The binder covers a patch of short helices and loops on an acyl carrier protein from Nocardia, where a phenylalanine and an aspartate sit side by side among small polar and hydrophobic residues. All structures and verdicts on binding here come from computation, not experiment.

Target: MVHSRRALTTAAVTAVAELLGVDETAVCTSAPFADLGLNSTQLARLTARLEDAMGVEVELSAIFDYPDIDQLVEYLAMR

Starting minibinder, 69 residues: MSKKERLEIKRANLRTYRGNRELLREAIELYEEQVEEAEEENEEEGDEEVAEEIRRLKREIRSSKEVLA

Structure prediction before any mutation:
Amino acid sequence: MVHSRRALTTAAVTAVAELLGVDETAVCTSAPFADLGLNSTQLARLTARLEDAMGVEVELSAIFDYPDIDQLVEYLAMR
Amino acid sequence: MSKKERLEIKRANLRTYRGNRELLREAIELYEEQVEEAEEENEEEGDEEVAEEIRRLKREIRSSKEVLA
């Protein structure tokens, strides 16, 4: 299954918004996860949510190497 | 992306995490493990650019640990 960058971004925005308890419009895709206020437990949950929603395996190390939604999506789309 | 570039990314990301102590700690632990792996691989390959980036990343890790102290 091939996922577009738009589909991956939408899934990531939804997951981050749910983890933070905010509206999706409040999620800045270019802001680092650390600046959005996500903790390590929430980042692990983010990987699980992306796997569930899109069937895309996401290793936790990728979250640290690609630390905002824009960078993470680019990585996931290109691999 | 080259091994050198991947190491440069990790070094830059430690600076990104300086404002979040929990994530900085996690990144340090992850990157220390990856540095050990990179050192082992590079001992066989002998790539001086990679070796220099490993040293830079180790220095940034040490600096980041001081931030946590």
């Amino acid at each position: 299954m091939v996922h577009s960058r738009r589909a991956l971004t939408t899934a990531a925005v939804t997951a981050v918004a749910e983890l933070l308890g905010v509206d999706e419009t409040a999620v800045c895709t270019s802001a680092p996860f650390a600046d959005l206020g996500l903790n390590s437990t929430q980042l692990a949950r983010l990987t699980a949510r992306l796997e569930d929603a899109m069937g895309v395996e996401v290793e936790l190390s990728a979250i640290f190497d690609y630390p905002d939604i824009d960078q993470l999506v680019e990585y996931l789309a290109m691999r | 992306m080259s091994k050198k570039e991947r190491l440069e990314i990790k070094r830059a990301n430690l600076r990104t995490y300086r404002g979040n102590r929990e994530l900085l700690r996690e990144a340090i632990e992850l990157y220390e493990e990856q540095v050990e792996e990179a050192e082992e691989e590079n001992e066989e390959e002998g790539d001086e650019e990679v070796a220099e980036e490993i040293r830079r990343l180790k220095r940034e890790i040490r600096s980041s640990k001081e931030v946590l102290a």

The binder's first helix runs past target D65 and P67, a loop crosses target A34, and the second helix lies over target S40, S61 and F64. Each binder mutant is compared with the incumbent, the best design so far.

Q34E changes a second-helix glutamine that grazes target S61. The predicted effect is neutral, and the starting design stays. The glutamate sits near target D65, a pairing of like charges with no evident cost.

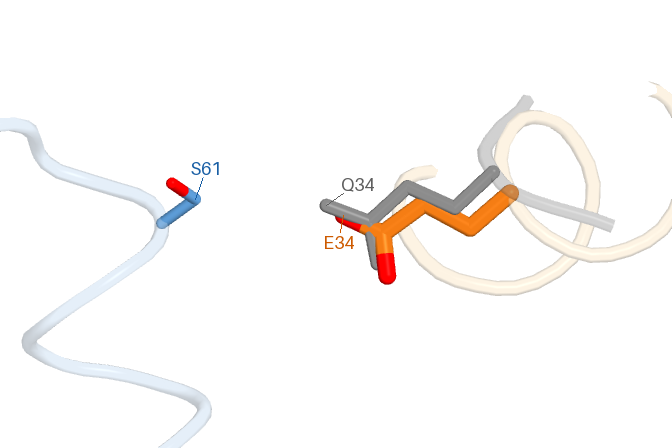
Q34E beside target S61, with the old side chain gray, the new one orange and target residues blue. Only one of the repeated predictions is pictured each time, with dashes for its possible hydrogen bonds; the discussion ignores those that don't recur across predictions.

R6M replaces a first-helix arginine that has no lasting contact with the target. The predicted gain is large, and this mutant becomes the incumbent. The methionine rests against target D65, so the benefit probably comes from added packing.

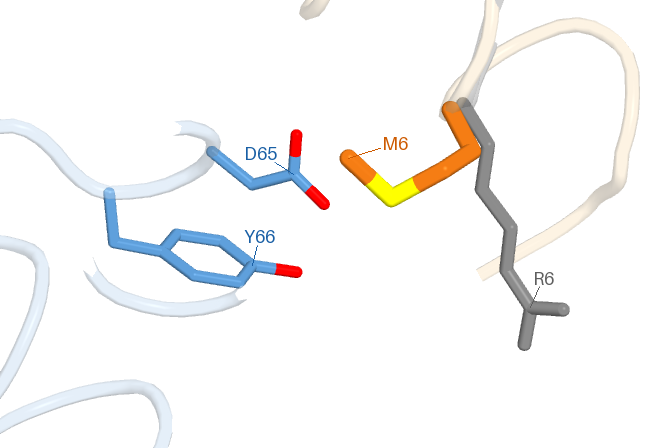
R6M with target D65 and Y66.

M6A, N13K and Q34M come together. M6 packs against target D65, Q34 brushes target S61, and N13, on the first helix, hydrogen-bonds to the target backbone at F64 and D65 while touching P67. The mutant scores far below the incumbent. It cannot be placed reliably on the target; losing the methionine's packing or the asparagine's bonds could be responsible, but the mutations cannot be separated.

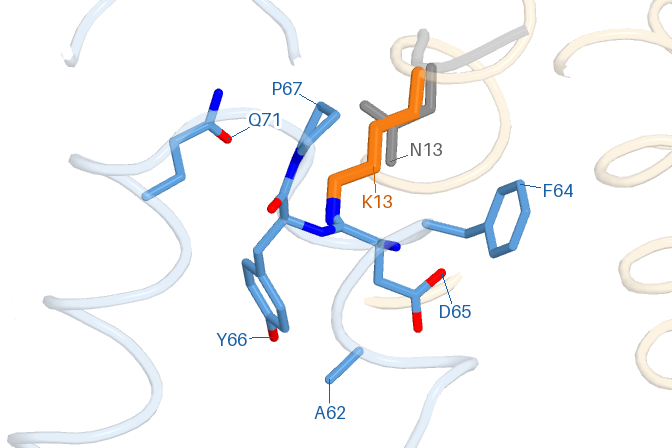
N13K, laid onto the earlier design's pose, with target F64, D65 and P67.

N13Y, L23F and A27P alter that same asparagine and two second-helix residues: L23, nestled among target A34, N39, S40, L43 and F64, and A27, which also touches F64. The result is a large predicted loss, with no dependable binding geometry. The rings may crowd the interface, and proline may distort the helix.

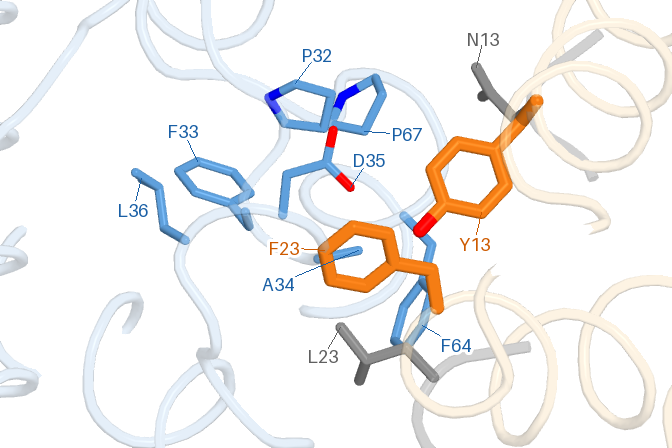
L23F and N13Y, superimposed on the earlier pose, with target residues including A34, F64 and P67.

N20S shortens the loop asparagine, which touches target A34 and hydrogen-bonds to the target backbone at A34 and L38. The mutant scores level with the incumbent and is not kept. Serine only skims that alanine, suggesting the hydrogen bonds are dispensable.

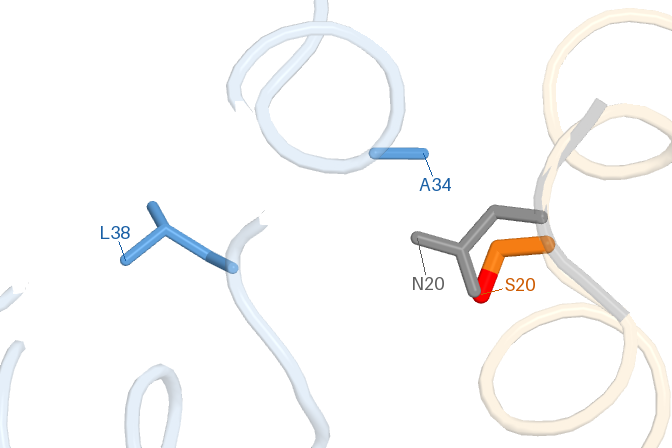
N20S with target A34 and L38.

N20E puts glutamate in place of the same backbone-bonding asparagine. The predicted effect is strongly negative, and the binder's placement becomes uncertain. Since serine is tolerated, the likely trouble is a longer, charged side chain near backbone carbonyls to which it cannot donate a hydrogen bond.

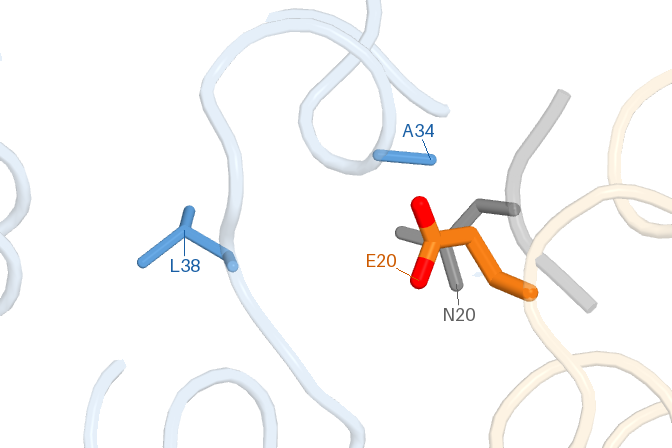
N20E with target A34 and L38.

I9R replaces a first-helix isoleucine in glancing contact with target D65. The predicted effect is positive, and R9 joins M6 in the incumbent. On the target, the arginine hydrogen-bonds to Q71 and the D65 backbone and lies against Y66. Its long stem and polar tip seem well matched to this partly aromatic, partly polar surface.

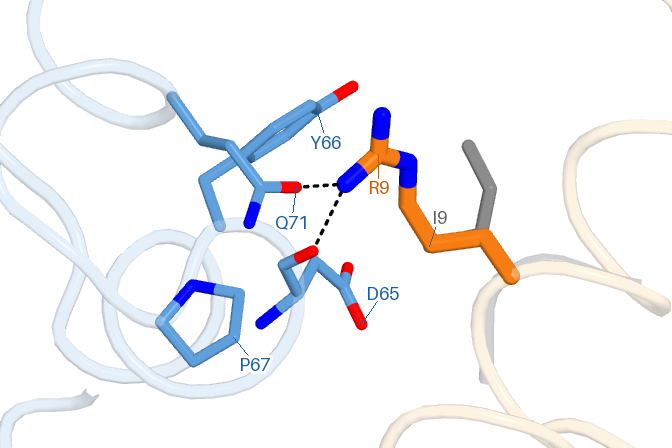
I9R with target D65, Y66, P67 and Q71.

K10Y changes the first-helix lysine that forms a salt bridge with target D65. This mutant scores far below the incumbent. Tyrosine still touches the aspartate but cannot balance its charge. Binder Y31 also loses its hydrogen bond to that side chain, and binder L30 leaves target S61, so the salt bridge may help seat both helices.

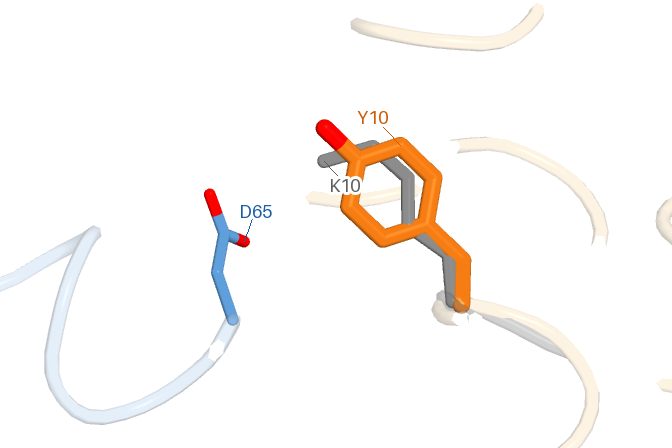
K10Y with target D65.

N13W, E26I and A27R replace the asparagine bonded to the target backbone, a second-helix glutamate that hydrogen-bonds to target S40 and touches F64, and the alanine against that same ring. The predicted loss is large. No trustworthy complex emerges, perhaps because tryptophan and arginine overfill sites that hold small residues, though no single mutation can be blamed.

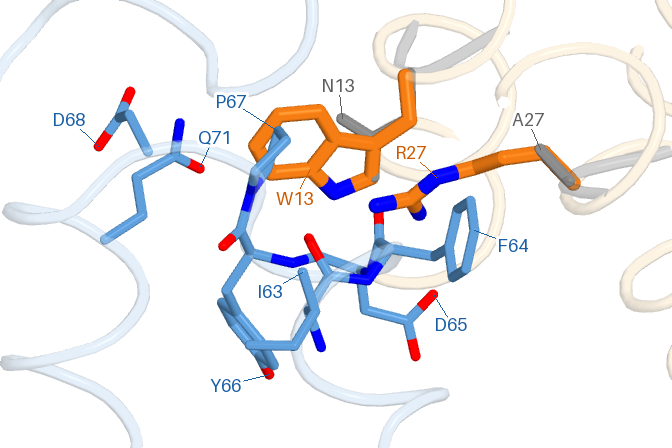
N13W and A27R, overlaid on the earlier pose, with target residues including F64, D65 and P67.

L30V trims a second-helix leucine resting on target S61 and F64. The predicted effect is strongly negative. Valine touches the same residues, so the contacts do not explain the result; its shorter reach may loosen the fit.

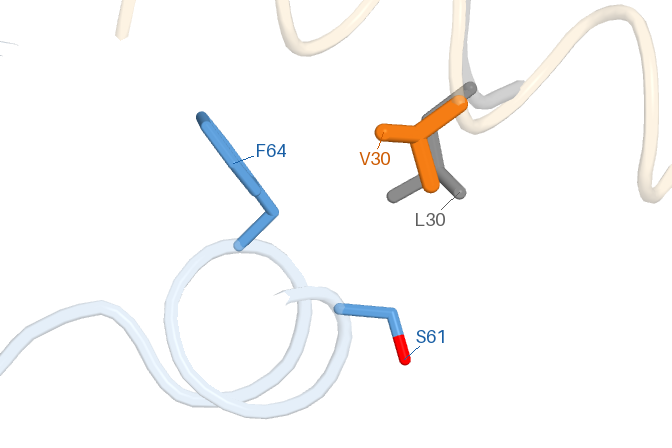
L30V with target S61 and F64.

E26T exchanges the glutamate that spans target S40 and F64. There is no appreciable predicted change, and the incumbent stands. Threonine keeps the ring contact but lets go of the serine. Meanwhile binder Y17 reaches target P67 and binder E22 bonds to the target S40 backbone, possibly compensating.

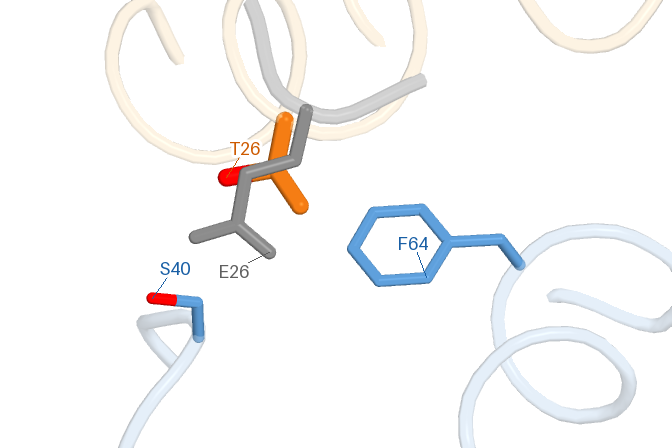
E26T with target S40 and F64.

Q34E returns, now in a design where the glutamine makes no consistent target contact. The mutant scores about even with the incumbent and is set aside. The carboxylate again lies near target D65, apparently too peripheral for repulsion to matter.

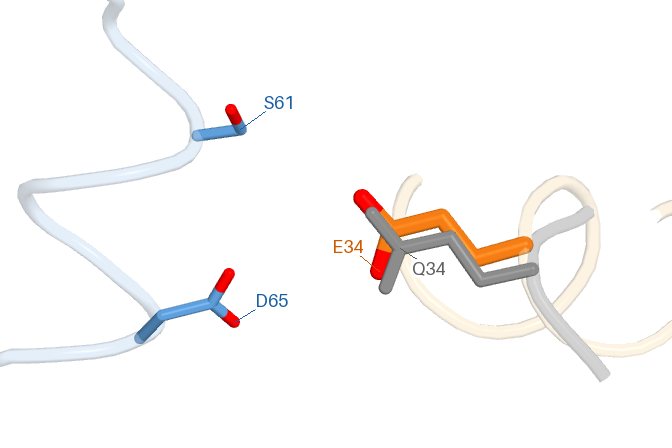
Q34E with target S61 and D65.

R9V, E26D and Y31L involve both helices. R9 engages target D65, Y66 and Q71, E26 meets target S40 and F64, and Y31 hydrogen-bonds to target D65 and the F64 backbone. A large predicted loss follows, and the model finds no convincing arrangement. Neither valine nor leucine offers side-chain hydrogen bonds, and aspartate has less reach, so any of the three could contribute.

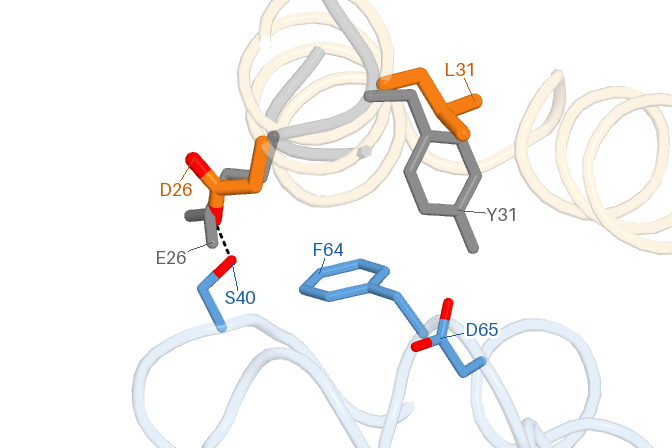
E26D and Y31L with target S40, F64 and D65.

E22S, E26T and L30I run along the second helix, where E22 touches target S40, E26 spans target S40 and F64, and L30 covers target S61 and F64. The mutant scores above the incumbent, and all three mutations carry forward. S22 packs against target N39 and hydrogen-bonds with target S40 through both backbone and side chain. T26 bonds to that serine too and touches target F64, while I30 keeps the leucine's partners. Elsewhere, binder Y17 gains target P67 and binder L23 gains target F33. Shorter polar side chains may let the helix settle closer, but E26T alone is neutral and the other two are not tested separately.

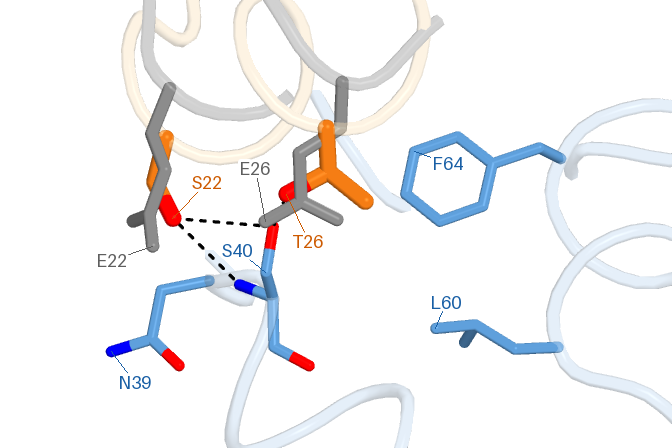
E22S and E26T with target N39, S40, L60 and F64.

K10S substitutes serine for the lysine paired with target D65. The predicted effect is strongly negative. Serine hardly reaches the aspartate, binder Y31 again loses its bond to it, and the newly gained contacts with target P67 and F33 disappear. As with tyrosine, the missing positive charge is the likely cause.

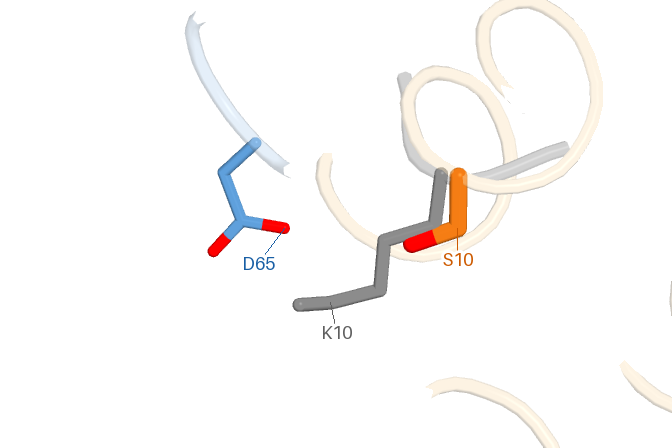
K10S with target D65.

R9F puts a ring in place of the arginine that contacts target D65, Y66 and Q71. The mutant scores far below the incumbent. Phenylalanine retains the packing against target Y66 but forfeits the hydrogen bonds, and binder L23 slips off target F33. Hydrophobic contact alone, whether from isoleucine or phenylalanine, appears a poor substitute for arginine.

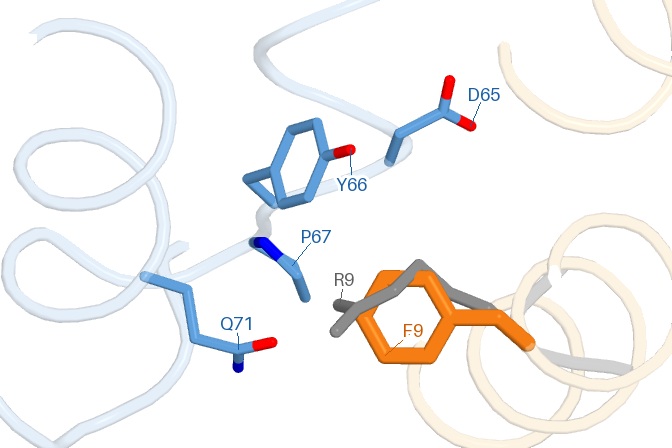
R9F with target D65, Y66, P67 and Q71.

The best design overall carries R6M, I9R, E22S, E26T and L30I. It scores far above the start, and its interface is predicted with confidence.

Final design: MSKKEMLERKRANLRTYRGNRSLLRTAIEIYEEQVEEAEEENEEEGDEEVAEEIRRLKREIRSSKEVLA

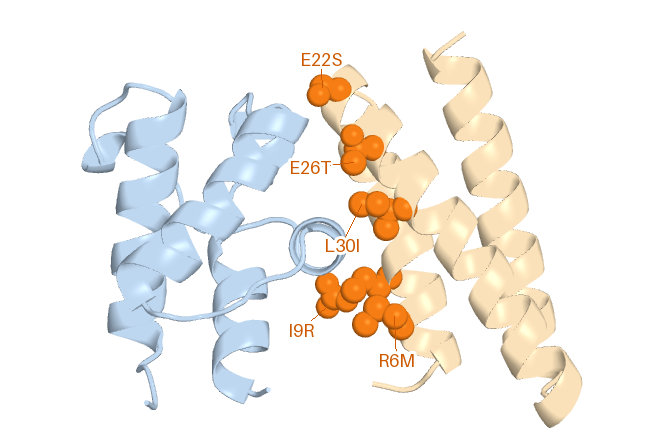
The whole final complex, with the target pale blue, the binder pale orange and side chains that differ from the start as orange spheres.

The predictions favor a binder that surrounds target D65 with complementary chemistry: methionine at position 6 for packing, arginine at 9 to reach the backbone and target Q71, and lysine at 10 for the salt bridge. Binder N13 and Y31 add hydrogen bonds there, although they change only in combinations. Around target F64, the favored surface is largely hydrophobic, built from binder Y17, L23, a small A27, and leucine or isoleucine at 30. Near target S40, the preferred combination has short hydroxyl side chains at 22 and 26, tested together with I30.

The predictions argue against an uncharged residue at binder position 10, a purely hydrophobic one at 9, glutamate at 20, where asparagine or serine serves, and valine at 30. With less certainty, they also discourage extra bulk at 13, 23 and 27, and proline within the second helix.